Minibinder variants against phosphoribosyl-AMP cyclohydrolase

The target was phosphoribosyl-AMP cyclohydrolase: MAFDPATLRYDDRGLIPAIAQDHASGAVLMLAWMNAAAVAATLASGQVTYWSRSRQAFWVKGETSGHRQRLVEMRLDCDRDCLLLLVEQTGPACHTNRQSCFYTALRDGAEAEILAPLA

The starting binder was: GSRRNRRRLKALFSDRELRELATDLLVLARAILRVSNPSAPALPPEAYKDGNVSVEEVFDAIAQLSEEDFEFFMRMAESILRFYRRR

Modelled complex:
Amino acid sequence: MAFDPATLRYDDRGLIPAIAQDHASGAVLMLAWMNAAAVAATLASGQVTYWSRSRQAFWVKGETSGHRQRLVEMRLDCDRDCLLLLVEQTGPACHTNRQSCFYTALRDGAEAEILAPLA
Amino acid sequence: GSRRNRRRLKALFSDRELRELATDLLVLARAILRVSNPSAPALPPEAYKDGNVSVEEVFDAIAQLSEEDFEFFMRMAESILRFYRRR
């Protein structure tokens, strides 16, 4: 039985959040948003495609930088309103040249950077 | 690609629906094309913005799909359309 992107629970803007996780290390890399076409395009090509809320545009992750996310597996959460993308990440996932966009920790009432940019 | 692909898409989508979903359909068609044609040029980011994609661009893209790829495109396009119509 073929998967139908319309069965996902998109929010009132037609978007679903997607968490990218490095399939080998388990590192959580970033969170971004997809509409139905982005989900379909990602499944069709294996190249993760997001919808940019700020730009109101699709973006193929890494199309310009080369830091692509190849889809290994897409998982639905129990409410079908969030996606987990197990990916093979080429290079840093974050535009700051860091492995993950989650590079700032909140510790002891302060912000601490816990990931340096890659060389 | 053929006039047949264009006619089949137009049989499913109204003219308004094609205009409103052109960007989504183009993104889908291009994703499929790049699997079959790895040397196909990358689309610039602005090509995926709402309002910057004409229906003719969608027709041009689906004309390049093989019969098998077009059938896959149509199944996914139907899903996109069902979501659009529920809203």

All structures, and all judgments of whether a mutation raised, lowered or preserved binding, were computed rather than measured.

Trial 1 combined D24G and A31L in the binder's second helix, and the pair was predicted to be highly detrimental to binding. Asp24 had rested against target Ala37 and Phe58, and Ala31 against target Ala41. The variant could not be placed reliably on the target. Glycine may have loosened the helix, or leucine crowded a close fit, but their effects could not be separated.

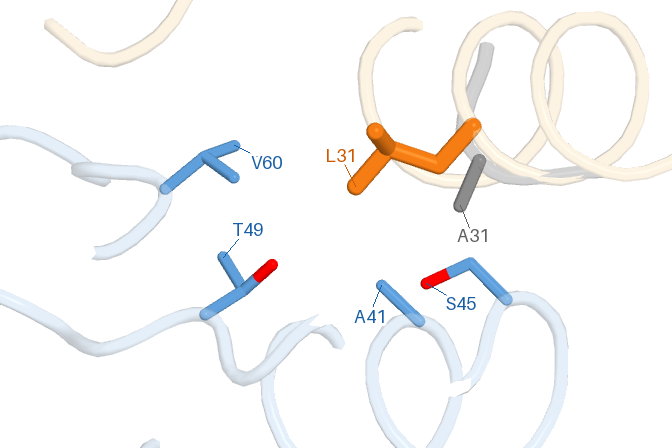
A31L overlaid on the earlier pose near target Ala41, Ser45, Thr49 and Val60, with the old side chain gray, the new one orange and target residues blue. Each close-up shows one of several predicted models, with close polar atoms joined by dashes; the description keeps to bonds found in a majority of the models.

Trial 2 made D24Y and A31S, which were predicted to leave a far poorer binder than the incumbent, still the starting design. Again no dependable binding arrangement emerged. Tyrosine added bulk and serine put a hydroxyl beside a nonpolar target alanine, and either could have disturbed the fit.

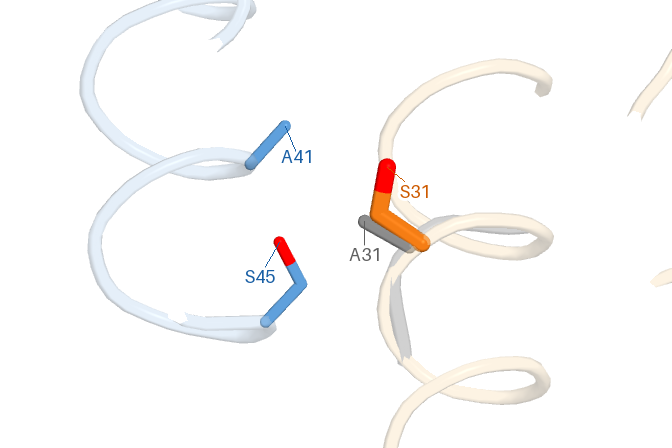
A31S overlaid on the earlier pose, with target Ala41 and Ser45.

In trial 3, the loop mutation K49R left modelled affinity about the same and was not kept. Arginine preserved lysine's contact with target Ala57 and added a hydrogen bond to the backbone of target Arg55. Such bonds compete with water, which may be why this one brought no clear gain.

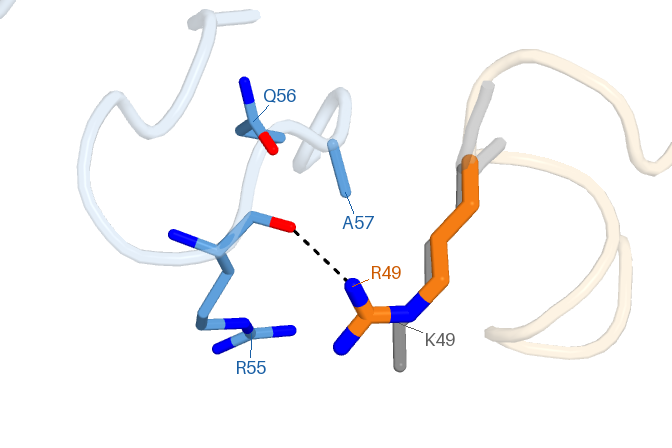
K49R with target Arg55, Gln56 and Ala57.

Trial 4 paired R34A in the second helix with S79D in the fourth, and the prediction was a worse binder. Arg34 had formed a salt bridge with target Glu63, while lying near the like charge of target Arg68. Ser79 had hydrogen-bonded to target Asp4 and touched Pro5. With the variant's position uncertain, a lost salt bridge and new repulsion from Asp4 were both plausible causes.

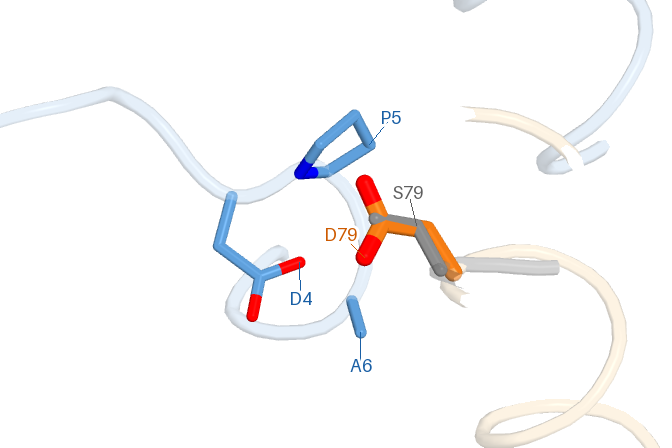
S79D with target Asp4, Pro5 and Ala6.

Trial 5 tested D24Y alone, and the computed binding was much weaker. No trustworthy complex was obtained. Tyrosine was therefore enough to do serious harm without A31S, perhaps because its ring could not fit where aspartate had met target Ala37 and Phe58.

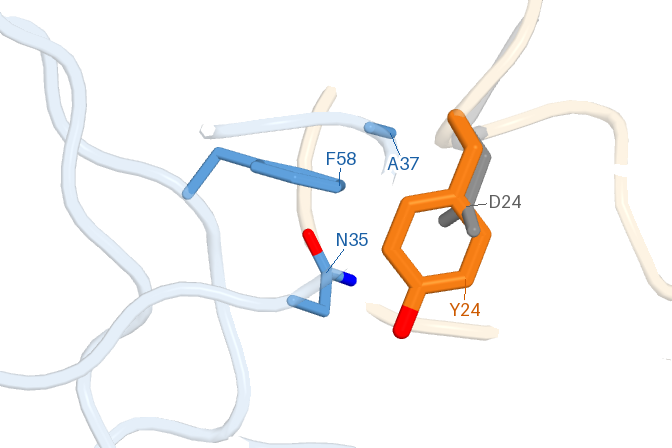
D24Y overlaid on the earlier pose, with target Asn35, Ala37 and Phe58.

Trial 6 changed the binder's C-terminal end with R86G and R87Y, a pair predicted to be detrimental. Arg86 had hydrogen-bonded to the backbone of target Ala6, and Arg87 to that of target Asp12. Neither replacement offers arginine's flexible reach toward backbone carbonyls, but the variant's placement was too uncertain to show which loss mattered.

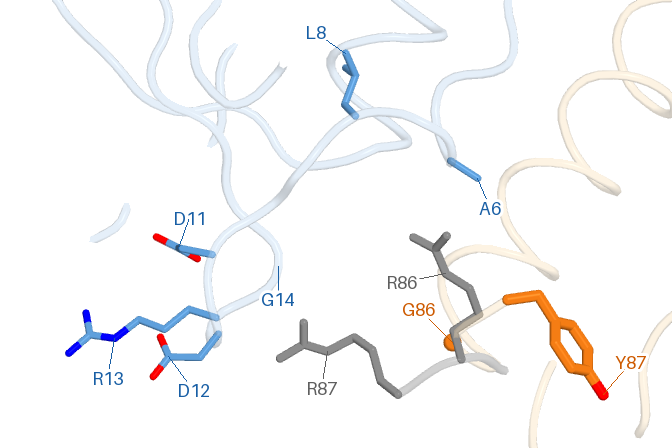
R86G and R87Y overlaid on the earlier pose, with target Ala6, Asp12 and nearby residues.

Trial 7 isolated S79D, which was expected to leave a poorer binder than the incumbent. Although the model settled on no clear arrangement, the chemistry suggested a reason: a hydroxyl that had bonded to target Asp4 became a carboxylate that would repel it. This mutation could have accounted for trial 4 without any harm from R34A.

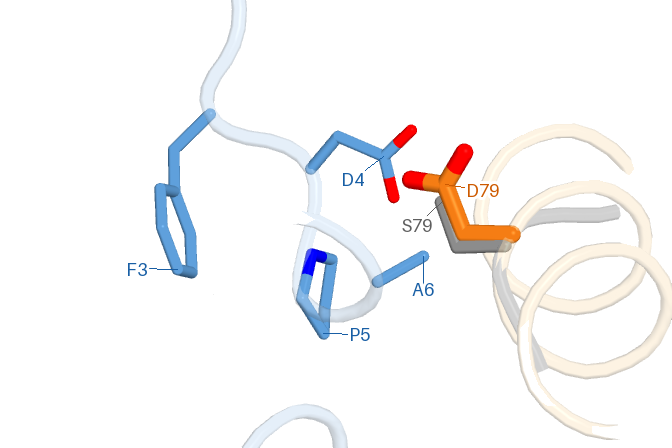
S79D overlaid on the earlier pose, with target Phe3, Asp4, Pro5 and Ala6.

In trial 8, the loop mutation A42N made little difference to affinity in silico. Asparagine lay against target Glu63 as alanine had, and also hydrogen-bonded to it. Once more an added polar contact earned nothing evident, and the starting design remained the incumbent.

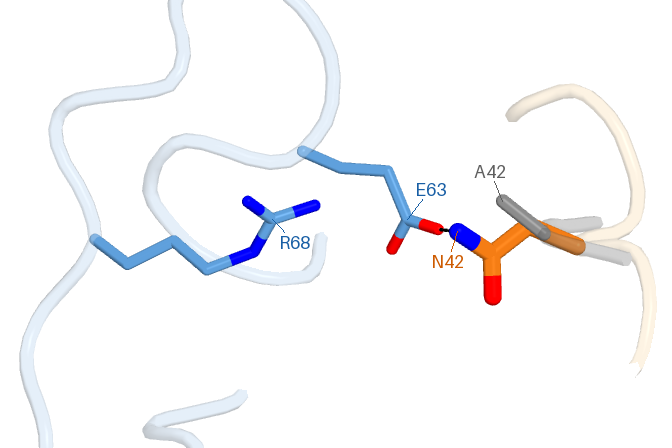
A42N with target Glu63 and Arg68.

Trial 9 joined P45E in the loop to F83V in the fourth helix, and the prediction was a far better binder. Pro45 had only grazed target Arg55, whereas Glu45 formed a salt bridge with it and leaned on target Trp59. Val83 kept phenylalanine's contacts with target Ala6 and Tyr10 but exchanged Gly14 for Ala36. Elsewhere, binder Tyr48 gained a backbone-to-backbone hydrogen bond with target Phe58, and binder Arg87 reached target Gly14.

The smaller valine may have let the helix seat better, or glutamate may have drawn the loop into place. Neither was tested alone, and both were carried forward in the new incumbent.

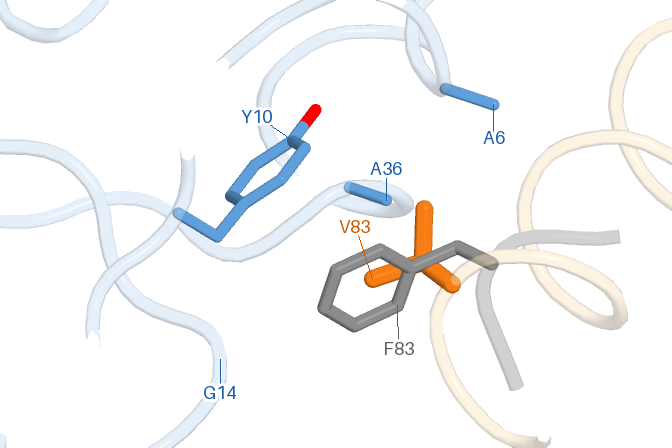
F83V with target Ala6, Tyr10, Gly14 and Ala36.

Trial 10 introduced D50P in the loop, and the computed binding was tighter. Proline kept the contact with target Trp51 but lacked the backbone hydrogen bond that Asp50 had made with target Gln56. Binder Tyr48 now touched target Val60 and binder Lys49 bonded to the backbone of target Arg55, while binder Glu45 left target Trp59. Proline restricts the backbone, so it may have held the loop in a shape suited to the target. This variant became the incumbent.

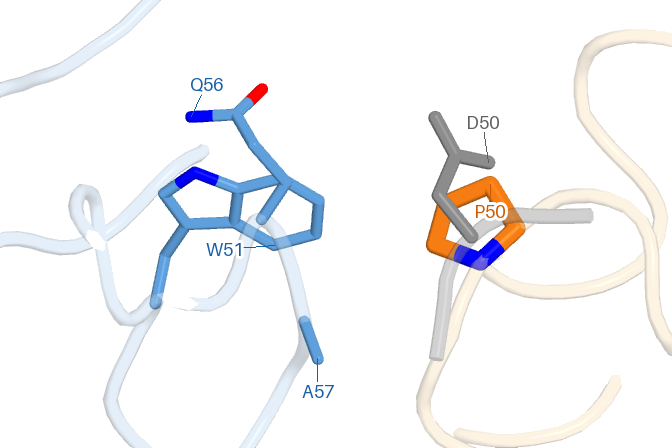
D50P with target Trp51, Gln56 and Ala57.

Trial 11 made D24R, which was predicted to be severely detrimental. In the incumbent, Asp24 hydrogen-bonded to target Asn35 as well as touching Ala37 and Phe58. The arginine variant could not be positioned with confidence. A long, positive hydrogen-bond donor was probably a poor substitute for a short acceptor at this site.

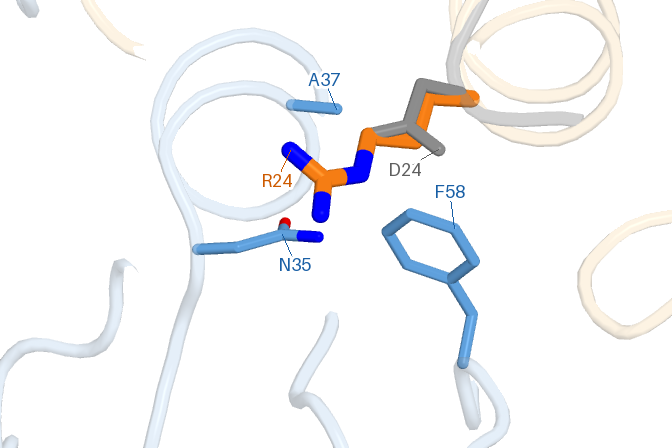
D24R overlaid on the earlier pose, with target Asn35, Ala37 and Phe58.

Trial 12 combined D60E and M76Y, which were predicted to leave binding essentially unchanged. Binder position 60, in the third helix, had no lasting contact with the target as either acid. In the fourth helix, Tyr76 kept methionine's contacts with target Pro5 and Ala40 and added Ala44, while binder Arg82 lost touch with target Ala6. There appeared to be room for a ring, but neither mutation was kept.

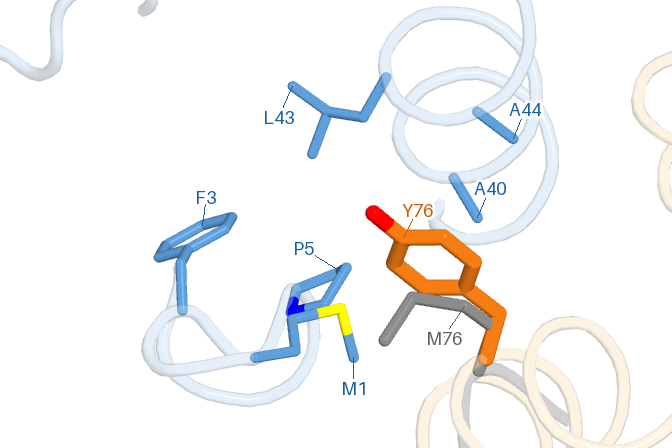
M76Y with target Pro5, Ala40, Ala44 and nearby residues.

In trial 13, R34K and F72Y together left modelled affinity about level and were not adopted. Lys34 made no stable contact, giving up both arginine's salt bridge to target Glu63 and its closeness to target Arg68, so the lost attraction and repulsion may have cancelled. Tyr72, in the fourth helix, sat against target Ala44 just as phenylalanine had.

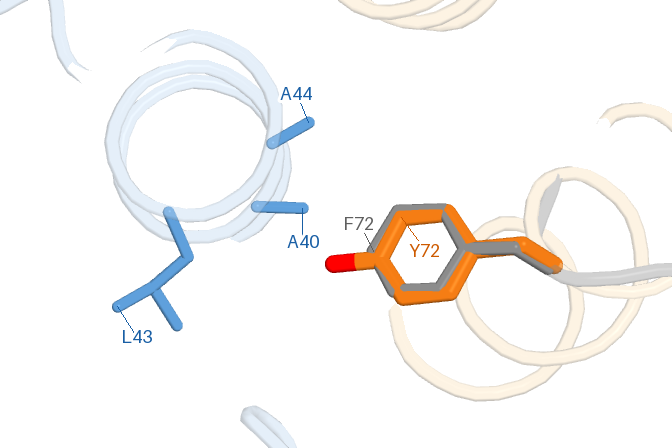
F72Y with target Ala40, Leu43 and Ala44.

Trial 14 paired D24I with R86W, and the prediction was a far worse binder. No reliable complex emerged. Isoleucine could not supply aspartate's side-chain hydrogen bond to target Asn35, and tryptophan replaced an arginine bonded to the backbone of target Ala6. Earlier results made position 24 the likelier culprit, without clearing R86W.

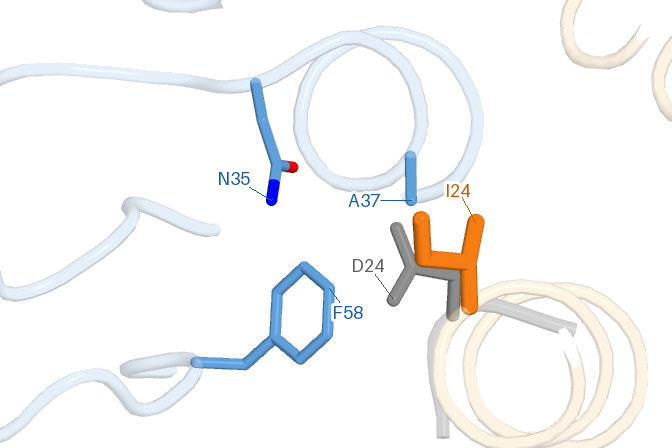
D24I with target Asn35, Ala37 and Phe58.

Trial 15 made the loop mutation Y48F, and the computed binding was weaker. Phenylalanine retained both the backbone hydrogen bond and the packing with target Phe58. However, the hydrogen bond to target Glu63 and the contact with Val60 disappeared, as did the bond from binder Lys49 to target Arg55. The tyrosine hydroxyl thus seemed to help anchor the surrounding loop.

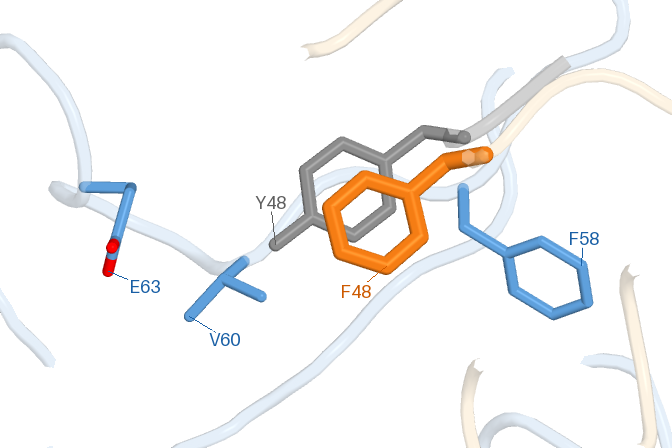
Y48F with target Phe58, Val60 and Glu63.

Trial 16 placed R82F in the fourth helix, and it was predicted to be strongly detrimental. Phenylalanine still touched target Ala6 but could not replace arginine's salt bridge with target Asp4. Binder Lys49 also lost its bond to target Arg55, and binder Arg87 its contact with target Gly14. The charge pair probably steadied the binder in a way that nonpolar contact could not.

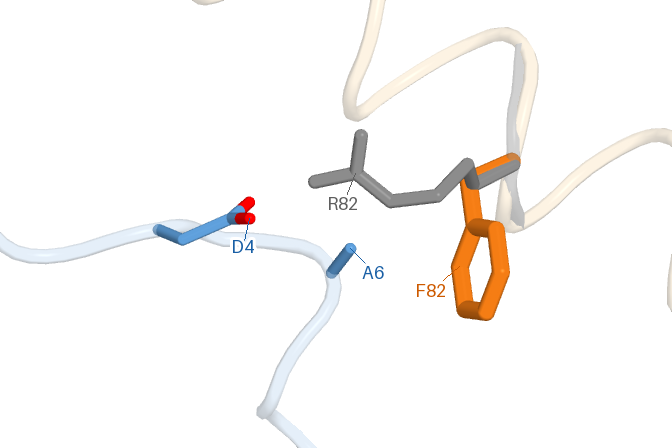
R82F with target Asp4 and Ala6.

The best design was the incumbent from trial 10, carrying P45E, D50P and F83V. It was predicted to bind far better than the start, with a confidently modelled interface.

Its sequence was: GSRRNRRRLKALFSDRELRELATDLLVLARAILRVSNPSAPALPEEAYKPGNVSVEEVFDAIAQLSEEDFEFFMRMAESILRVYRRR

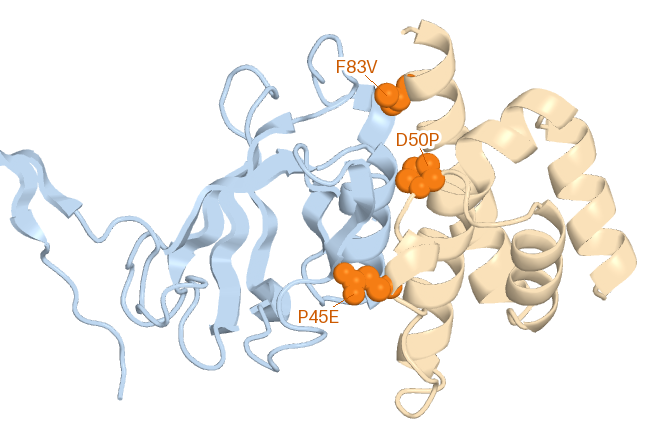
The final complex, with the target pale blue, the binder pale orange and side chains that differ from the start as orange spheres.

Overall, the predictions favored a binder that laid two helices and a loop across the target. Binder Thr23 and Val27 met target Phe58, while nonpolar Leu28, Ala31, Phe72, Met76 and Ile80 covered the target's alanine-rich helix. The clearest side-chain preferences were polar: a short aspartate at binder position 24 beside target Asn35, tyrosine at 48 with its hydroxyl available to target Glu63, and serine at 79 and arginine at 82 facing target Asp4. Proline at 50 was favored, as were Glu45 and Val83 taken together, although Glu45 was not among the final design's steady contacts.

The predictions argued against bulky replacements for binder Asp24, a negative charge at 79, phenylalanine at 48 or 82, and removing both terminal arginines. Positions 34, 42, 49, 60, 72 and 76 tolerated certain substitutions, but an extra hydrogen bond or packing contact did not in itself improve predicted binding.